Target, an iron chaperone from Lactobacillaceae: MNAEILEYIDNISNAENRKKFKSIIDWTMTNYPKLDMRMAWNQPTFTDHGTFIVSYKSTIDHISVTSEVYTIQKFTKEIRNSGYKYGKMTYQIPYSENFDSKLLQTLIDFNISDKRDTTRFWRKNSDA

Starting antibody Fv: VH: EVQLVQSGAEVKKPGESLKISCKGSGYSFTFYNMHWVRQAPGQRLEWMGSIDTNNGKTAYNQKFKDRFVFSLDTSVSTAYLQISSLKAEDTAVYYCARDDFMGLGYWGQGTTVTVSS VL: DIQMTQSPSSVSASVGDRVTITCSASQGIGDFLNWYQQKPGKAPKLLIYHVDELESGVPSRFSGSGSGTDFTLTISSLQPEDFATYYCQYHDFRHITFGGGTKLEIK

Predicted structure:
């Protein structure tokens, strides 16, 4: 695990939140060992062959999962079914709950597959 | 609805200090980094730097590493820009803007600062 | 240290004209390029992000293109409300740099 990512995790002051945030990072690394991990926007970010896949931010009450506008829109129903609040590029996992690993797997698998031939960091303008 | 509301205009003398506030509402304040942007009269936009609203970590544009301090009060969802030892060249409009990863999607209305003797 | 250069610095055009504004980076910036519109006395408004994605509520007459170091903003049919200054912006993981702006004046 990258030293900057370890420092990010260590700076989460609430011990229970720190453990839960580390568990989603560990889960991602274990299930997707071919993703590259780095700091971006002061938060842990995972890429595949240079393209954005997923990013995570810790806050006092939630883990923010960042994806892309297209991906959030495509899986809005599944995000709602998990009970999570969401925005244009994010959904929020309350620290009071366990993360829905099936939802997260669905989003990551889709991005890896759909962006397999993508040559830039962000997704190209999507079809309407 | 997402809003960023800044404190009102300031008229100051050289050597004084001021503190501009930027209150966010309609969203989880600590989810999105806050940026400060300056625009002197008739001039371009200048990025001053950012603050992580969750942990207070700052990044300053090298030009603004002196006399300019970003801070937070997350209990009232507010970011602050403090300017010390004011100079006439600090006369500008100061904006806060929320970083949405796609760009600076929400901006405060701006705080006009006038520094004159 | 990435520098962003916009041209022209100002342009005067008629309603209905096609207008193109360019932005050049001092080195390759990938797709980390945004465009903003600023009307007099107002805060800037995000117009286009990630080179070519329109922000919500932005009219389809606006488009962005480019790659590497050279990027363009195009207004396909200029409207009176498009009088503004336009800024390109480099925005990556660590740094933000605005271009110098292009003032668009309607004849």

The site spans a group of strands and the loops beside them, together with a stretch near the target's C terminus. The heavy chain faces mainly the strand residues Lys57, Ser64, Thr66 and Gln92 and the loop carrying Lys88 and Met89. The light chain covers much of the segment from Arg120 to Asn125, and both chains reach Trp41. Binder residues carry the prefix H: (heavy) or L: (light), while target residues have none. Numbering is sequential along each chain and follows no antibody scheme.

All structures and outcomes described here are model predictions, and none is an experimental measurement. Each variant is made from the working design, the highest-ranked sequence up to that point, and is compared with it.

## Variant 1: H:F101S and L:D31M

H:Phe101 in CDR-H3 rests against Trp41, Thr66 and Met89. L:Asp31 in CDR-L1 lies along Arg120, Phe121 and Trp122, forming a salt bridge with Arg120 and a hydrogen bond to the Trp122 backbone. With serine and methionine in their respective places, the variant ranks far lower and is discarded. No reliable pose emerges. Losing either the aromatic packing or the charge pair could be responsible, and the double mutation cannot separate them.

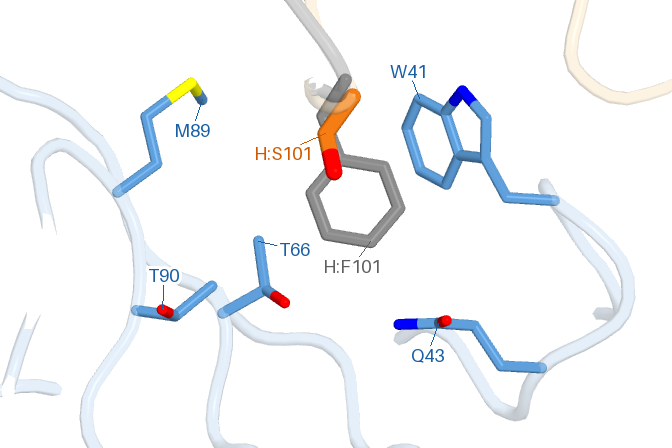
H:F101S laid onto the earlier design's pose near Trp41, Thr66 and Met89, with the old side chain gray, the new one orange and target residues blue. In every panel, a dashed line is a polar contact in that particular model; some don't hold up in repeat predictions, and the text doesn't count them.

## Variant 2: H:D52L and L:H50Q

Leucine replaces H:Asp52, the CDR-H2 salt-bridge partner of Lys57. Glutamine replaces L:His50 in CDR-L2, which packs against and hydrogen-bonds to Trp122 while its backbone bonds to Arg120. The pair is predicted to destabilize the complex severely and is not kept. The model cannot place this variant with confidence. Leucine cannot balance the lysine's charge and glutamine has no ring to offer the tryptophan, so either mutation may contribute.

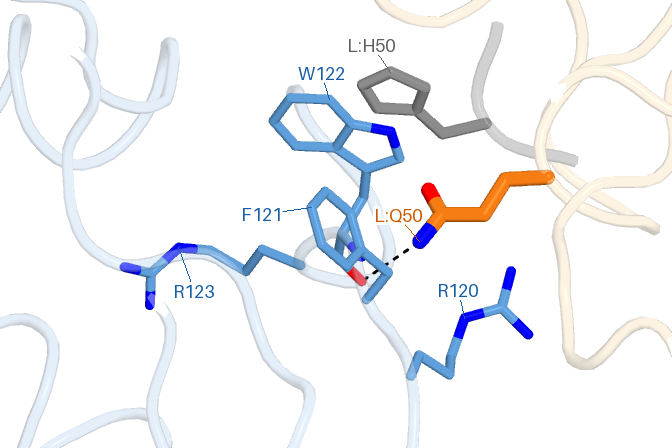
L:H50Q beside Arg120, Phe121, Trp122 and Arg123.

## Variant 3: L:D31E

This mutation lengthens by one methylene the acid that engages Arg120 and the Trp122 backbone. It ranks far lower, leaving the starting sequence as the working design. The pose is too uncertain to give new contacts. Because the charge is preserved, the likely problem is reach: the shorter aspartate may be needed to meet the arginine and the backbone at once.

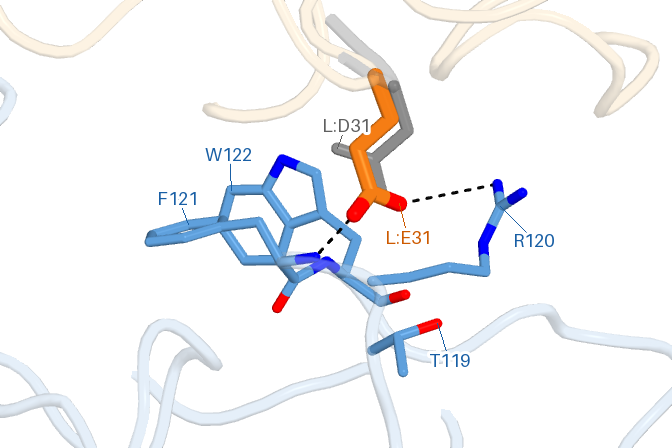
L:D31E with the target segment from Thr119 to Trp122.

## Variant 4: L:H50W

Tryptophan takes the place of the histidine that contacts Trp122 and Arg120. The variant ranks lower and is dropped. Its placement on the target is unreliable, but an indole may be too large to reproduce the histidine's packing and hydrogen bond.

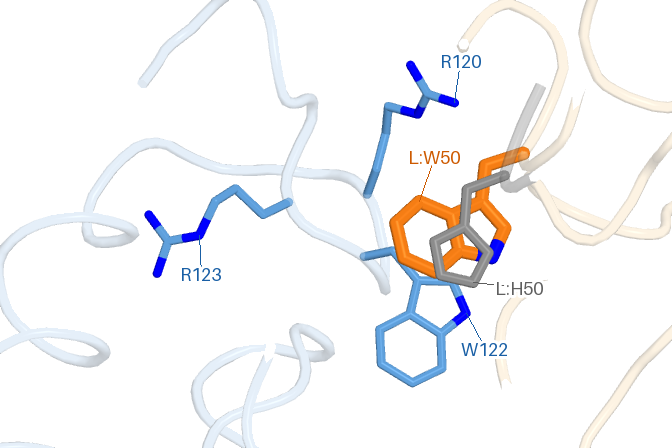
L:H50W near Arg120, Trp122 and Arg123.

## Variant 5: H:N33I

H:Asn33 in CDR-H1 hydrogen-bonds to Lys57. Isoleucine leaves the ranking essentially unchanged, and asparagine stays. The new side chain leans on Trp41, while the backbone of H:Phe31 picks up a hydrogen bond to Lys57. These gains plausibly offset the lost bond.

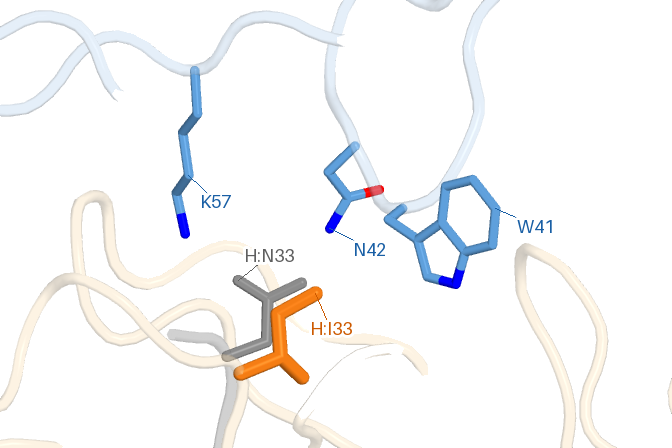
H:N33I among Trp41, Asn42 and Lys57.

## Variant 6: H:K57L and H:F101M

H:Lys57 in CDR-H2 only grazes Asn42, whereas H:Phe101 contacts Trp41, Thr66 and Met89. Together the mutations are predicted to stabilize the complex, and both enter the working design. H:Leu57 remains at the fringe of Asn42, and H:Met101 retains only the Thr66 contact in this model. The contacts do not explain the gain, and neither mutation can be credited alone.

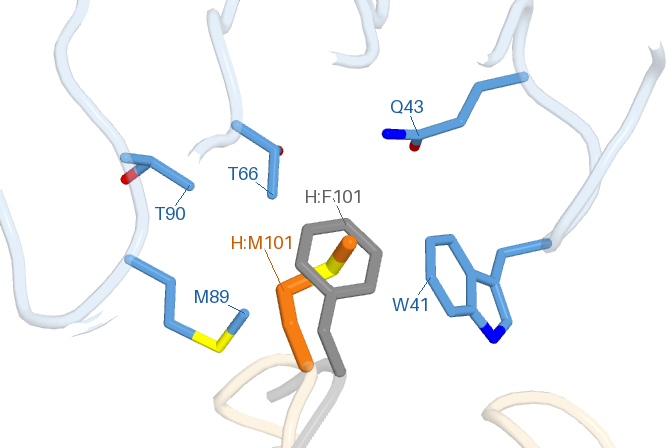
H:F101M with Trp41, Gln43, Thr66, Met89 and Thr90.

## Variant 7: H:D52N

The aspartate paired with the target's Lys57 becomes a neutral amide of nearly the same shape. The result ranks far below the working design and is rejected. Although no dependable pose is available, so large a penalty for so small a change suggests that the negative charge matters here.

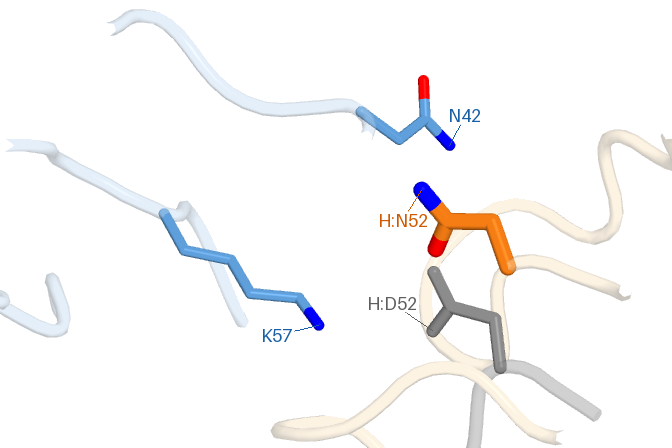
H:D52N next to the target's Asn42 and Lys57.

## Variant 8: L:E53N

In the working design, L:Glu53 of CDR-L2 lies against Asn125. Asparagine ranks higher and is carried forward. It hydrogen-bonds to the backbones of Arg123 and Asn125 and packs against Lys124 and Asn125. Elsewhere, L:Tyr49 gains a hydrogen bond to Asn125, L:Asp52 reaches Lys124, and H:Met101 touches Met89. A shorter, uncharged side chain may let CDR-L2 settle more closely against this segment.

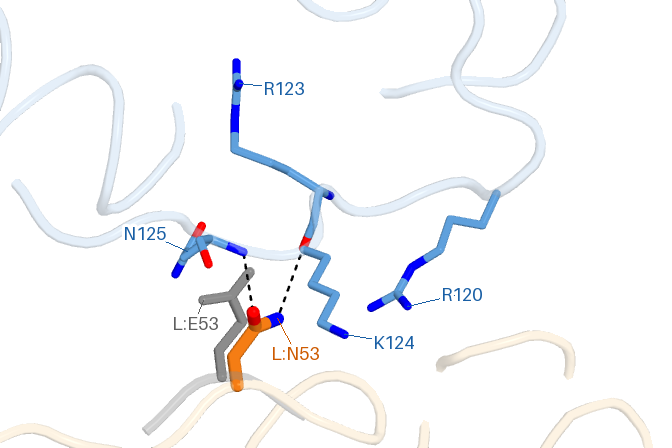
L:E53N alongside Arg120, Arg123, Lys124 and Asn125.

## Variant 9: H:D52N with L:Asn53 present

H:D52N is now made in the updated working design, where H:Asp52 still forms its salt bridge with Lys57. It is predicted to destabilize the complex greatly, so aspartate remains. This time there is a pose to inspect: H:Asn52 rests on Asn42 and the salt bridge is gone. H:Asn33 bonds to the Trp41 backbone and L:Arg94 pairs with Glu4, but contacts with Met89, Val69 and the Phe121 backbone are lost. The new interactions apparently cannot replace the charge pair at Lys57.

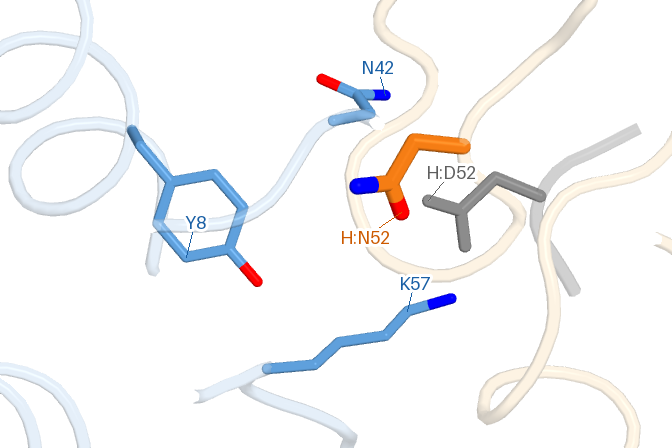
H:D52N with Tyr8, Asn42 and Lys57 of the target.

## Variant 10: H:F31D

H:Phe31 in CDR-H1 now covers His62, Ser64, Thr90 and Gln92. Replacing it with aspartate ranks far higher, and this variant becomes the working design. H:Asp31 hydrogen-bonds to His62 and Gln92 and stays in contact with the histidine. H:Thr30 gains packing against Thr59, although H:Met101 loses Met89 and L:Asn53 loses Lys124. This patch of strands is polar, so a carboxylate that accepts hydrogen bonds probably suits it better than a nonpolar ring.

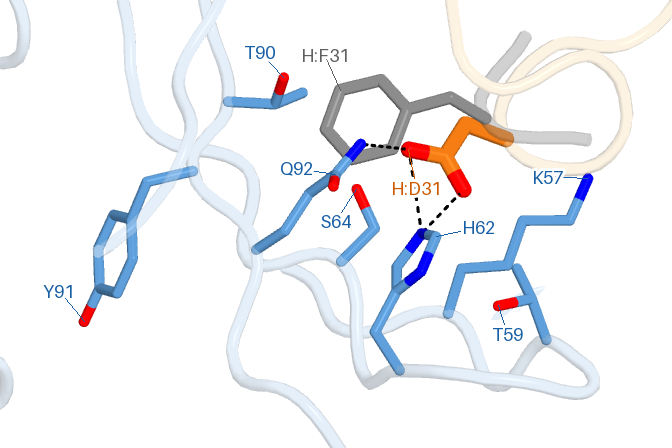
H:F31D facing Thr59, His62, Ser64, Thr90 and Gln92.

## Variant 11: L:F32M and L:H50M

Methionine replaces both L:Phe32, which sits against Phe121 and Trp122, and L:His50, which contacts Trp122 and Arg120. The variant ranks lower, and neither mutation is retained. L:Met32 touches only Phe121. L:Met50 keeps the backbone bond to Arg120 and the packing against Trp122, but no longer hydrogen-bonds to the tryptophan. The heavy chain gains contacts with Trp41, Asn42 and Ser58 while losing others with Gln92, Thr90 and Val69. Flexible side chains may fit this aromatic loop less well than the original rings, though each mutation's share is unknown.

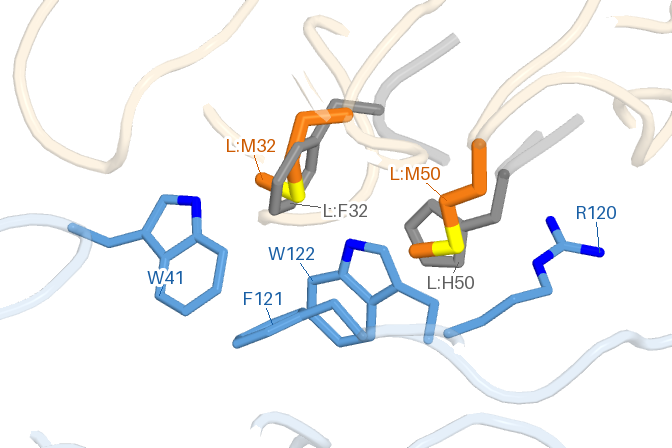
L:H50M and L:F32M near Trp41, Arg120, Phe121 and Trp122.

## Variant 12: H:L57Y and L:N53V

H:Leu57 makes marginal contact with Asn42, and L:Asn53 bonds to the backbones of Arg123 and Asn125. With tyrosine and valine the variant ranks about level, so the working design stands. H:Tyr57 packs against Asn42, while L:Val53 still touches Asn125 but forms no backbone bonds. Other contacts appear from Trp41 to Gln43 and disappear at Val69 and Asn125. The two mutations may cancel, or being short and neutral may matter more at L:53 than hydrogen bonding does.

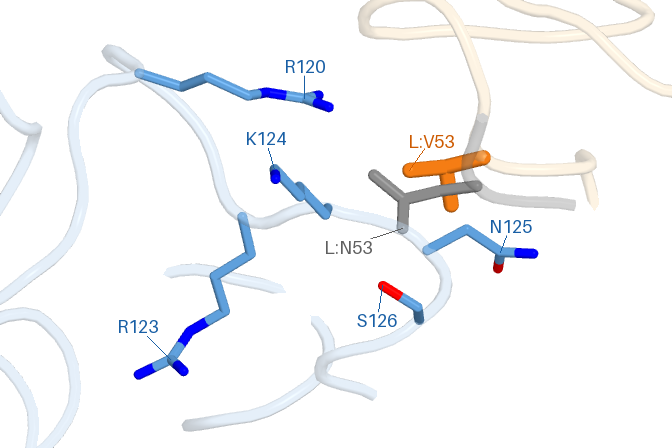
L:N53V beside Arg120 and the stretch from Arg123 to Ser126.

## Variant 13: L:F32W

The CDR-L1 phenylalanine that meets Phe121 and Trp122 is enlarged to tryptophan. A large destabilization of the complex is predicted, and the mutation is set aside. L:Trp32 keeps these contacts and adds Trp41, and H:Asp52 gains a bond to Asn42. However, L:Phe93 loses its packing against Phe121 and its backbone-to-backbone bond with Trp41, and H:Met102 leaves Val69. The larger ring probably crowds CDR-L3 out of position.

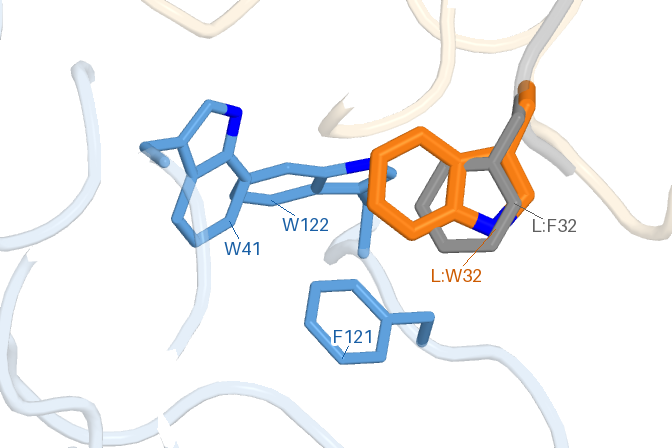
L:F32W among Trp41, Phe121 and Trp122.

## Variant 14: H:D31L

Leucine replaces the aspartate that hydrogen-bonds to His62 and Gln92. This ranks lower, and H:Asp31 is kept. H:Leu31 lies against Thr59 and Gln92 without hydrogen bonding, and the bond from H:Ser28 to Gln92 also disappears. Both nonpolar residues tried here trail aspartate, which supports a preference for polar contacts.

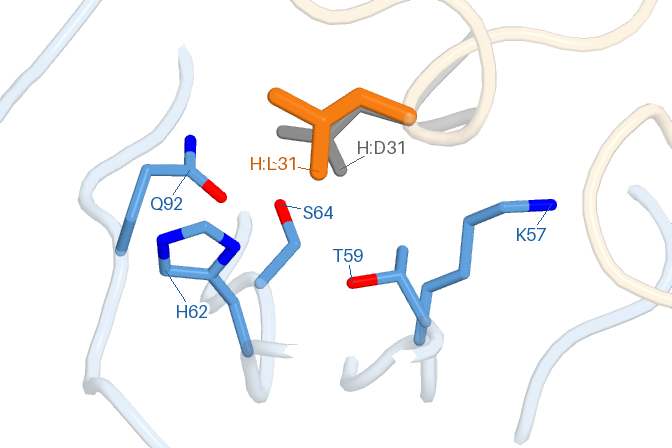
H:D31L near Thr59, His62, Ser64 and Gln92.

## Variant 15: L:E55D

L:Glu55 in CDR-L2 forms a salt bridge with Lys88. Shortening it to aspartate has no appreciable effect on rank, and glutamate is retained. The salt bridge persists, perhaps because the flexible lysine can adjust to the shorter acid.

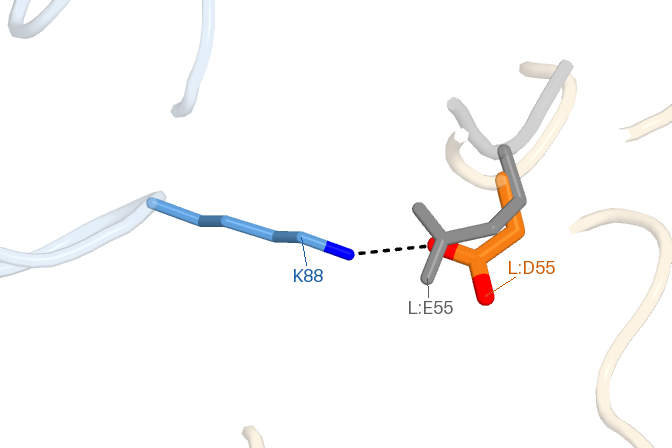
L:E55D opposite Lys88.

## The resulting design

The best design overall is variant 10, which carries H:F31D, H:K57L, H:F101M and L:E53N. It ranks far higher than the starting Fv, and its interface is predicted with confidence.

Final sequence: VH: EVQLVQSGAEVKKPGESLKISCKGSGYSFTDYNMHWVRQAPGQRLEWMGSIDTNNGLTAYNQKFKDRFVFSLDTSVSTAYLQISSLKAEDTAVYYCARDDMMGLGYWGQGTTVTVSS VL: DIQMTQSPSSVSASVGDRVTITCSASQGIGDFLNWYQQKPGKAPKLLIYHVDNLESGVPSRFSGSGSGTDFTLTISSLQPEDFATYYCQYHDFRHITFGGGTKLEIK

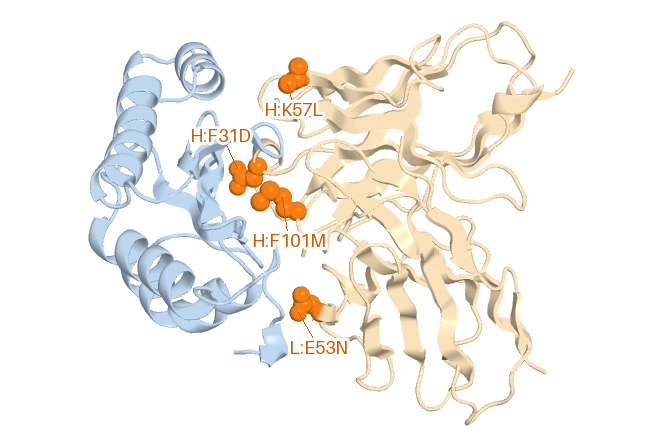
The whole final complex, with the target pale blue, the binder pale orange and side chains that differ from the start as orange spheres.

## What the predictions favor

On the strands, the predictions favor well-placed acids: H:Asp52 to pair with Lys57, and H:Asp31 to hydrogen-bond with His62 and Gln92. At the Arg120 to Trp122 loop, they favor the short acid L:Asp31 together with the moderately sized rings of L:Phe32 and L:His50, leaving room for L:Phe93 to reach Trp41 and Phe121. Beside Asn125, a short neutral residue such as L:Asn53 is preferred to glutamate.

Other positions appear more permissive. Either acid at L:55 pairs with Lys88, and H:33 accepts asparagine or isoleucine. H:Met101 and H:Met102 supply nonpolar packing around Trp41, Thr66 and Met89, although the gain with H:Met101 is seen only together with H:Leu57.

The predictions argue against neutralizing H:Asp52, lengthening L:Asp31, placing a nonpolar side chain at H:31, introducing tryptophan at L:32 or L:50, or replacing both of those rings with methionine.